The target was a thioesterase from Lichenibacterium ramalinae. Its binding site spanned strands and loops bearing aromatic and aliphatic side chains, and a helical face where a tryptophan lay among charged residues.

Target sequence: MIAEGDISLTRAEYDLLIRGHTWIRSVDPYASLSRGWSGIFVDMLEALDLAMTEIAVERPGSHVRVIEFTTKSKFGSMRVYCGLAGVSGPPDGVWRLLRAIIDRAEERSALTCERCGAPGRLREVDEWLMTLCDAHATLEERP

The starting design was a helical minibinder of 90 residues: DKLEKLLKDLKFGKFENSKEHKIFKKEYKEHMKILREYLKKKSPELYEKLEEIYKNRDYKEIKNFLYDLLFIAKDDEEIYNLIKKIIYLF

The predicted pose of the binder on its target:
């Protein structure tokens, strides 16, 4: 049996990646991130940092912030869910900007081995969907 | 019909027997029935937009529309929580 830390970041590792992104006010305690997607996740957070800086300049009085933040695996890709405060309502450009950044990261993850970060493709392993490179697909499919 | 087309668009067609396909199919069907009934009453315009998005089978457009609906349903806790549950299926 493979330990959770061998497949996904530990809670401490995950918390370290999001430390310093102070615009995130609440993180789901059950959030998880496959190790091979760590680089995509970091790139996404850096893009979100820039977006939040621009939003603060454009909407100084609204105090836009993320009050719900979770990450998980689904359909062989990274899924990131955010809840925002400080926005007026749909169609709010802030929602659209942040959604586009997140969507791009999720799309990148669908082509990236979730174990190691090499190029991968969608596979079914033990009735679950995973994106894996050939090497890790072989390892996952052996008893 | 619309659910089956969405499942194909989410790349479940190749993996019909996966647990993710089965879970999504069951829960999405249950929750979307309630949401559609709400939209028919609340805003026929939004109901028609939802139907149009499904015809195009772009699951990202469906998910983004659901995020927009969170603001519309902000004063209805039951529907707000339902929309979040649907979003979390994607």
């Amino acid at each position: 049996m493979i330990a959770e830390g061998d497949i996904s970041l530990t809670r401490a590792e995950y918390d370290l990646l999001i430390r310093g992104h102070t615009w995130i006010r609440s993180v789901d305690p059950y959030a998880s991130l496959s190790r091979g997607w760590s680089g995509i996740f970091v790139d996404m957070l850096e893009a979100l940092d820039l977006a939040m800086t621009e939003i603060a300049v454009e909407r100084p009085g609204s105090h836009v912030r993320v009050i719900e933040f979770t990450t998980k695996s689904k359909f062989g890709s990274m899924r990131v869910y955010c809840g925002l405060a400080g926005v007026s309502g749909p169609p709010d450009g802030v929602w659209r900007l942040l959604r586009a950044i997140i969507d791009r990261a999720e799309e990148r993850s669908a082509l990236t081995c979730e174990r190691c970060g090499a190029p991968g493709r969608l596979r079914e392993v033990d009735e679950w969907l995973m994106t894996l490179c050939d090497a890790h697909a072989t390892l996952e499919e052996r008893p | 019909d619309k659910l089956e087309k969405l499942l194909k668009d989410l790349k479940f067609g190749k993996f019909e027997n996966s647990k993710e396909h089965k879970i999504f199919k069951k829960e999405y069907k249950e929750h979307m029935k309630i949401l559609r009934e709400y939209l028919k009453k609340k805003s026929p315009e939004l109901y028609e937009k939802l139907e149009e998005i499904y015809k195009n089978r772009d699951y990202k457009e469906i998910k983004n529309f659901l995020y927009d609906l969170l603001f519309i349903a902000k004063d209805d806790e039951e529907i707000y929580n339902l929309i979040k549950k649907i979003i979390y299926l994607f």

All structures and binding effects described here were predicted by computation, and none was measured.

At the start, the binder's second helix and the loop before it lay against target F75 and the segment from L122 to L129. Its fourth helix covered target W95 and R99, and its fifth crossed target E68 and Y81. Each trial edited the best binder so far, called the working design, and was compared with it.

In trial 1, F12I/H21G was predicted to leave binding about the same and was not kept. Isoleucine rested on target F75 and L129 as the loop phenylalanine had, suggesting that this contact did not require a ring. Binder H21, in the second helix, had no steady partner, and glycine only grazed target F75.

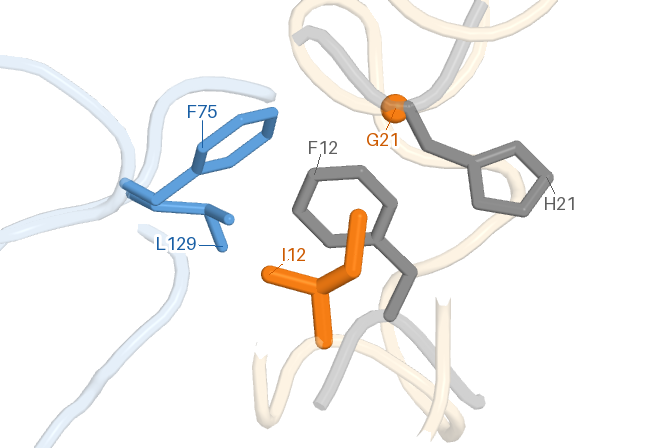
F12I/H21G beside target F75 and L129, with old side chains in gray, new ones in orange and target residues in blue. Each close-up shows one of several predicted models, with close polar atoms joined by dashes; the description keeps to bonds found in a majority of the models.

Trial 2, F15E/K19D/D68I/F90L, was predicted to weaken binding greatly and was discarded. No reliable pose emerged, leaving only the old contacts as clues. Binder F15 had covered target L122, R123, E124 and L129, a partly nonpolar patch that might suit a carboxylate poorly, and isoleucine could not replace the salt bridge from binder D68 to target R96. Binder K19 and F90 had made backbone hydrogen bonds to target E127 and R79, respectively.

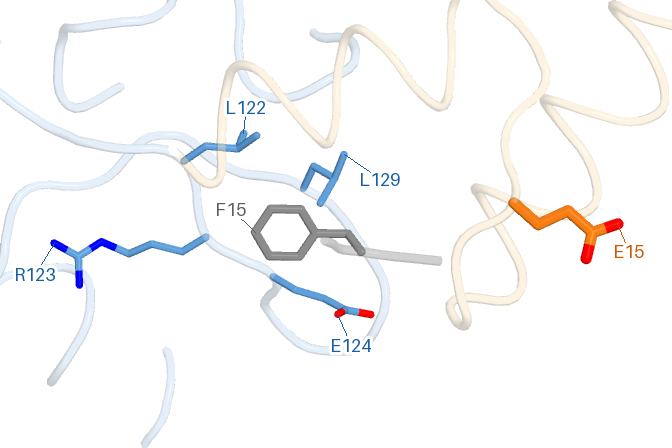
F15E laid onto the earlier design's pose, near target L122, R123, E124 and L129.

E20V/F71I, in trial 3, sharply weakened predicted binding and was dropped. The variant could not be placed with confidence. Binder E20, in the second helix, had hydrogen-bonded to the backbone of target F75 and L129, which a valine side chain cannot do. In the fourth helix, F71 had lain against target V87, G89, P90 and W95, a surface that isoleucine might cover less well.

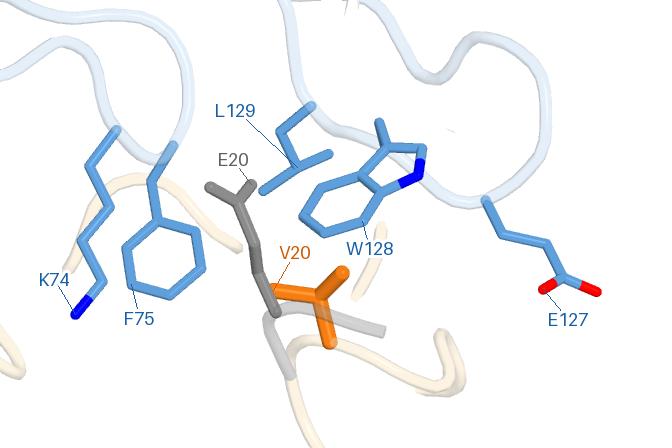
E20V with target K74, F75, E127, W128 and L129.

Trial 4 introduced Y67F/K84N, which was predicted to weaken binding and was set aside. In the fourth helix, phenylalanine preserved tyrosine's packing against target W95 and R99. In the fifth, the shorter, neutral asparagine lost lysine's salt bridge to target E68. That loss seemed the likelier cause, although the edits were not tested separately.

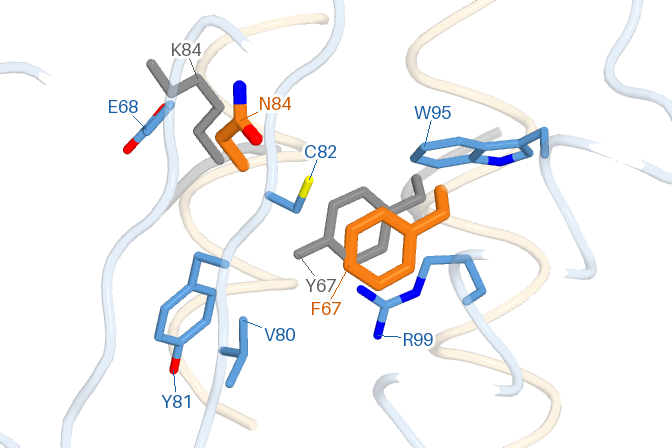
Y67F/K84N with target E68, Y81, W95 and R99.

In trial 5, K74E/Y88M was predicted to strengthen binding, and both edits entered the working design. Methionine, in the fifth helix, still leaned on target Y81, while its backbone hydrogen bond moved from target K72 to Y81. Its flexibility may have eased the fit against the strands. Binder loop position 74 had no steady contact before or after, but its charge reversal could have acted indirectly. Elsewhere, binder D68 lost its salt bridge to target R96 and approached the like charge of D92.

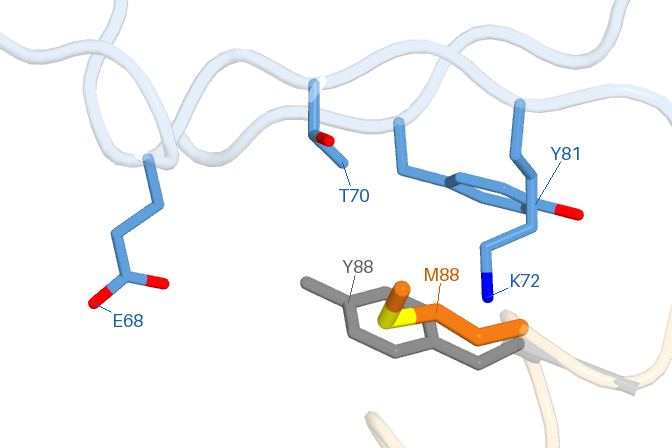
Y88M beside target E68, T70, K72 and Y81.

Binding was predicted to weaken severely with E20Y/K84R/M88F/F90Y, and trial 6 was rejected. It gave no dependable pose. The binder again lacked the glutamate that had held the backbone of target F75 and L129. The other edits altered the binder's partners for target E68, Y81 and R79, including a return to a rigid ring at position 88, so the cause remained uncertain.

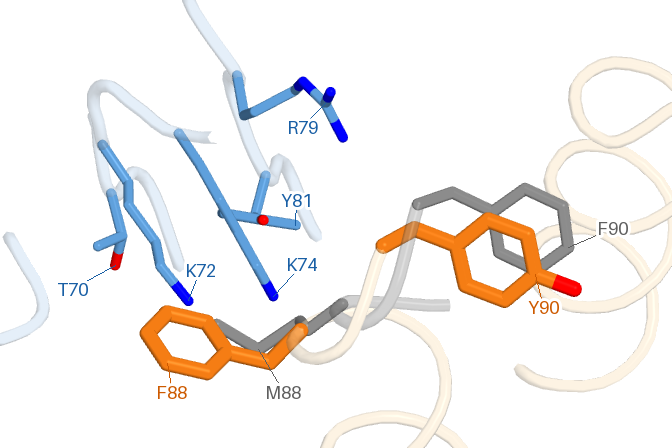
M88F/F90Y near target K72, K74, R79 and Y81.

Trial 7, L10M/K60I, made little difference to predicted binding and was not retained. Methionine reached from the first helix to target F75, where leucine had made no steady contact, and binder D68 regained its salt bridge to target R96. Isoleucine, in the fourth helix, merely brushed target D103 and E107, as lysine had.

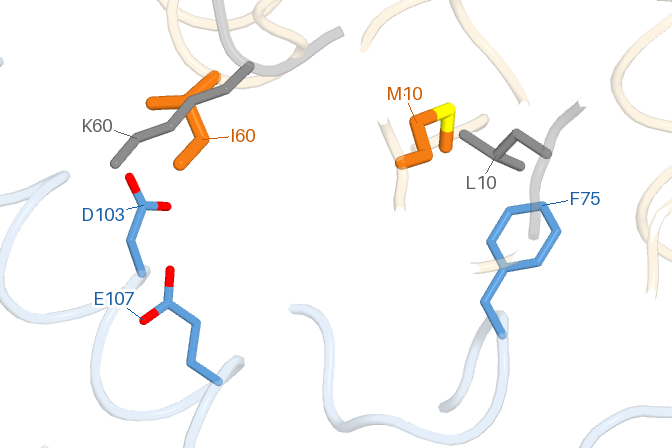
L10M/K60I with target F75, D103 and E107.

With F15I/N64D in trial 8, predicted binding was essentially unchanged, and the working design stood. Isoleucine kept the loop's contacts with target L122, R123, E124 and L129, so a branched hydrophobe appeared adequate there. In the fourth helix, aspartate exchanged asparagine's hydrogen bond and packing with target R99 for a salt bridge to R96, perhaps an even trade.

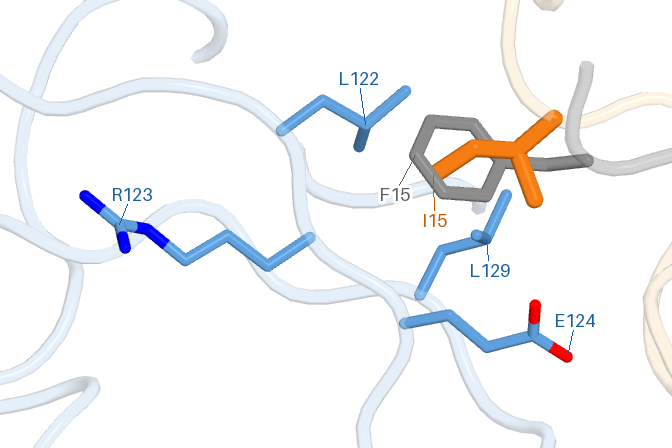
F15I against target L122, R123, E124 and L129.

L3I/F71M, in trial 9, was predicted neither to strengthen nor to weaken binding appreciably, and was left out. Methionine retained contact with target P91 and W95 while exchanging G89 and P90 for V87, suggesting that this nonpolar patch accepted a flexible chain as well as a ring. Binder position 3 stayed out of the interface, and binder Y80 gained a hydrogen bond to target E68.

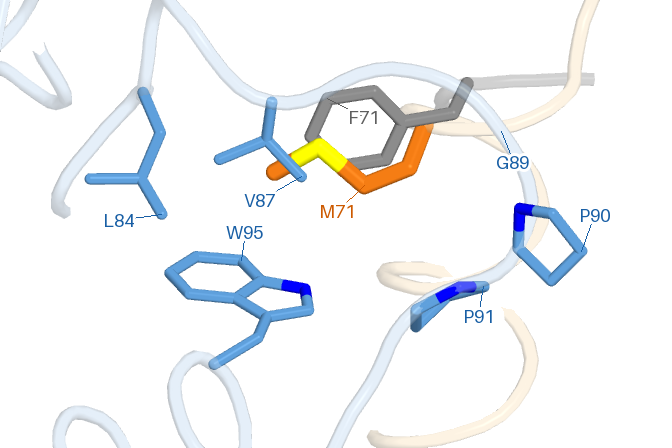
F71M among target V87, G89, P90, P91 and W95.

Trial 10 combined K63N/K84N/I87W/M88I, which was predicted to weaken binding greatly and was discarded. The asparagines removed the charges that had paired with target E106 and E68. Binder I87 and M88 had both rested on target Y81, where a bulky indole beside a branched side chain might fit poorly. Without a trustworthy pose, these explanations could not be told apart.

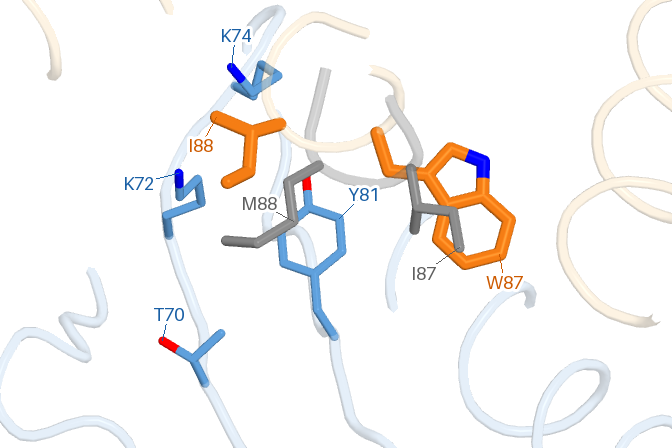
I87W/M88I laid onto the earlier design's pose, near target T70, K72, K74 and Y81.

In trial 11, I23V/Y67F weakened predicted binding and was not adopted. Valine, one carbon smaller, lost isoleucine's contact from the second helix to target W128. Binder F67 kept target W95 and R99 and added Y81, while the backbone hydrogen bond of binder M88 shifted from target Y81 to K72. Both variants carrying Y67F had fared worse, so the hydroxyl may have mattered, but each had also lost a contact through its other edit.

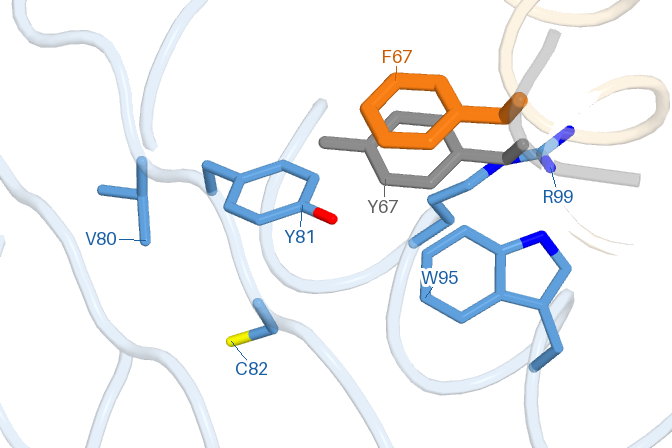
Y67F beside target Y81, W95 and R99.

A large weakening of binding was predicted for D9Q/S18A/E20M/K63Y, and trial 12 was dropped. The binder shifted on the target. Its M20 made no steady contact, forfeiting glutamate's hydrogen bonds and its packing against target F75, W128 and L129. Binder A18 left target L129 and only grazed F75, while binder Y63 lost the salt bridge to target E106. Position 9 remained unengaged, but the binder's unedited F15 came away from target L122, R123 and E124, as though a nearby anchor had been released.

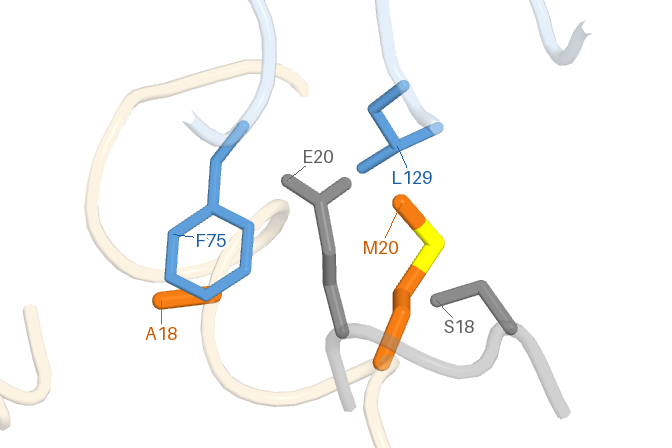
S18A/E20M near target F75 and L129, with the old binder laid onto the new pose.

Trial 13, F15W/E20V/Y67D/F90T, was predicted to weaken binding drastically and was rejected. No convincing complex was obtained. Aspartate removed the ring that had lain against target W95 and R99, tryptophan enlarged the residue facing target L122, and threonine replaced the terminal ring near target R79. Every replacement of binder E20 had accompanied a large loss, which implicated that glutamate without isolating it.

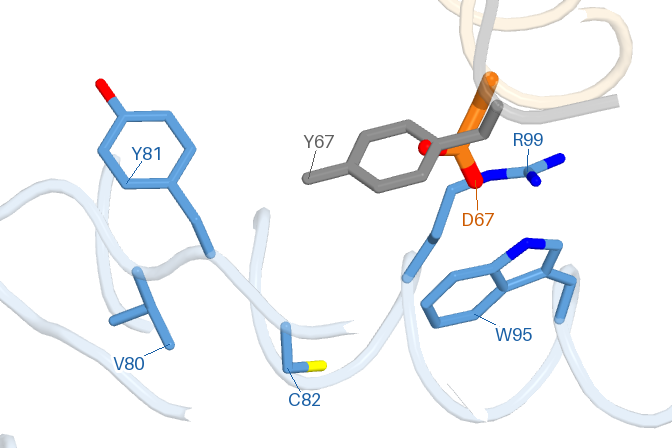
Y67D laid onto the earlier design's pose, beside target Y81, W95 and R99.

L3V/L10M, in trial 14, was predicted to strengthen binding and was carried forward. In the first helix, valine stayed clear of the target, while methionine gained a contact with target F75, an aromatic partner suited to its polarizable sulfur. Binder D68 moved from target D92 back to R96, and binder Y80 hydrogen-bonded to target E68. Each of these contacts had appeared in trial 7 or 9 without benefit, so none alone explained the gain.

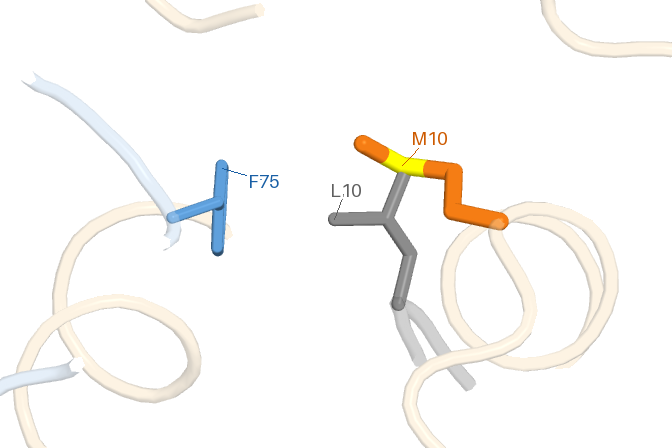
L10M beside target F75, with the old binder laid onto the new pose.

Predicted binding held about level in trial 15 with F12G/K63R/A73L/Y80K, which was not kept. Glycine gave up the ring's packing against target F75 and L129, although binder L7 now reached target F75. Arginine formed a salt bridge with target D103 instead of E106, close to the like charge of R99. Binder position 73 made no steady contact, and K80 lost tyrosine's hydrogen bond to target E68. The lost contacts were apparently dispensable or offset.

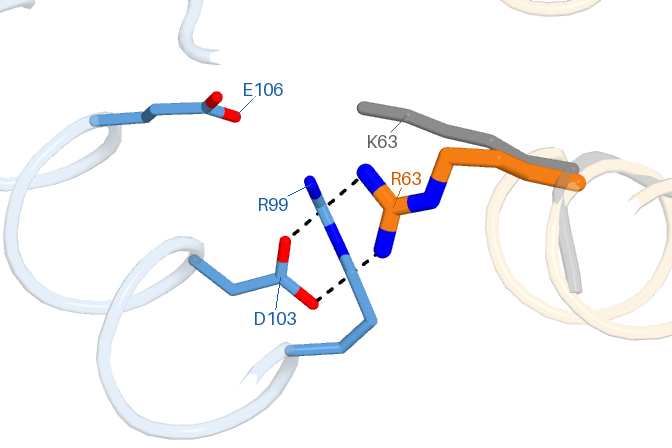
K63R with target R99, D103 and E106.

Trial 16 paired F15M/K84N, which was predicted to weaken binding and was set aside. Methionine retained target L122, R123 and L129 but lost E124. Asparagine scarcely reached target E68, whereas lysine had formed a salt bridge with it and leaned on Y81. Every variant containing K84N had fared worse, consistent with a need for positive charge there, though contacts from binder F12, H21 and N64 were also lost here.

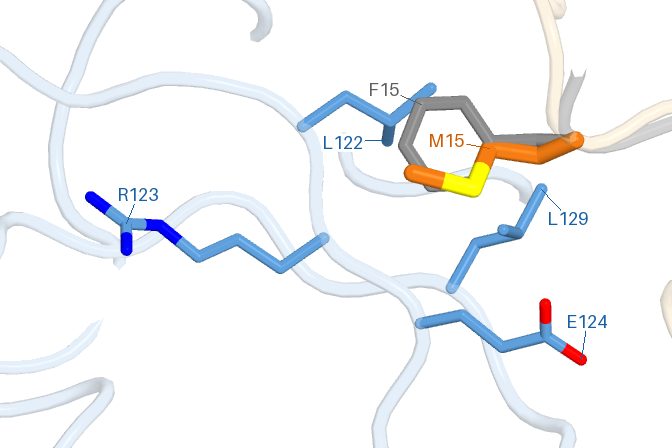
F15M against target L122, R123, E124 and L129.

In trial 17, K11N/Y54I/F65K/L70K was predicted to strengthen binding and joined the working design. In the fourth helix, lysine at position 70 replaced leucine's packing against target Y81 with a hydrogen bond to the backbone of C82, plausibly because its long chain could bring an amine to the carbonyl. Binder N11 only brushed target L122, and positions 54 and 65 had no steady target contact before or after. The gain could not be assigned to any one edit.

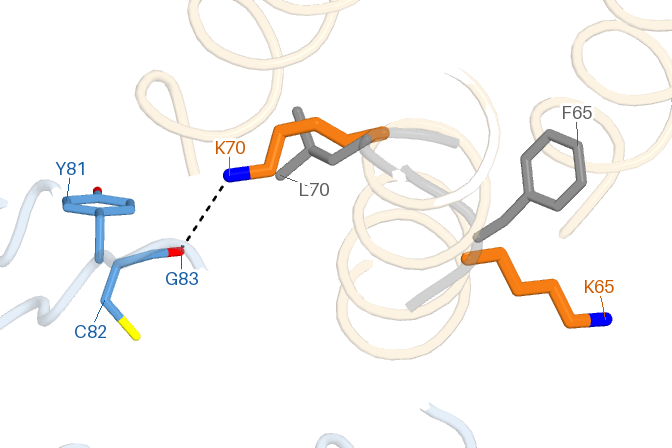
F65K/L70K with target Y81, C82 and G83.

This design, carrying L3V/L10M/K11N/Y54I/F65K/L70K/K74E/Y88M, was the best overall. Its interface was modelled with confidence, and its predicted binding was far stronger than that of the starting design.

Final sequence: DKVEKLLKDMNFGKFENSKEHKIFKKEYKEHMKILREYLKKKSPELYEKLEEIIKNRDYKEIKNKLYDLKFIAEDDEEIYNLIKKIIMLF

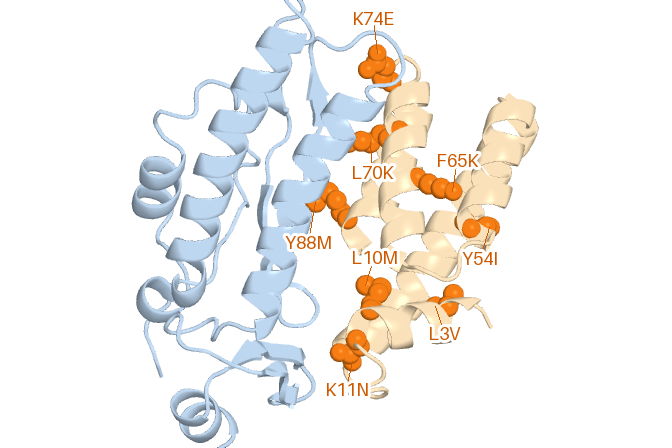
The whole final complex, with the target in pale blue, the binder in pale orange and side chains that differ from the start as orange spheres.

The predictions favored a binder with glutamate at position 20, hydrogen-bonded to the backbone of target F75 and L129 and surrounded by nonpolar packing. Binder L7, M10 and F24 met target F75, binder I23 met target W128, and either phenylalanine or isoleucine at position 15 covered the patch around target L122. Along the fourth helix, they favored tyrosine at 67 and phenylalanine or methionine at 71 against target W95, lysine at 70 toward the backbone of target C82, and complementary charges at 63 and 68. In the fifth helix, they favored K84 opposite target E68, with I87 and a flexible M88 against target Y81.

The changes to avoid, by the same predictions, were replacing binder E20, neutralizing K84, altering Y67 or the terminal F90, shortening I23, placing an acid at position 15 and adding bulk at 87 or 88. Because edits always came in groups, each of these preferences remained an inference, best supported where it recurred, as at binder E20 and K84.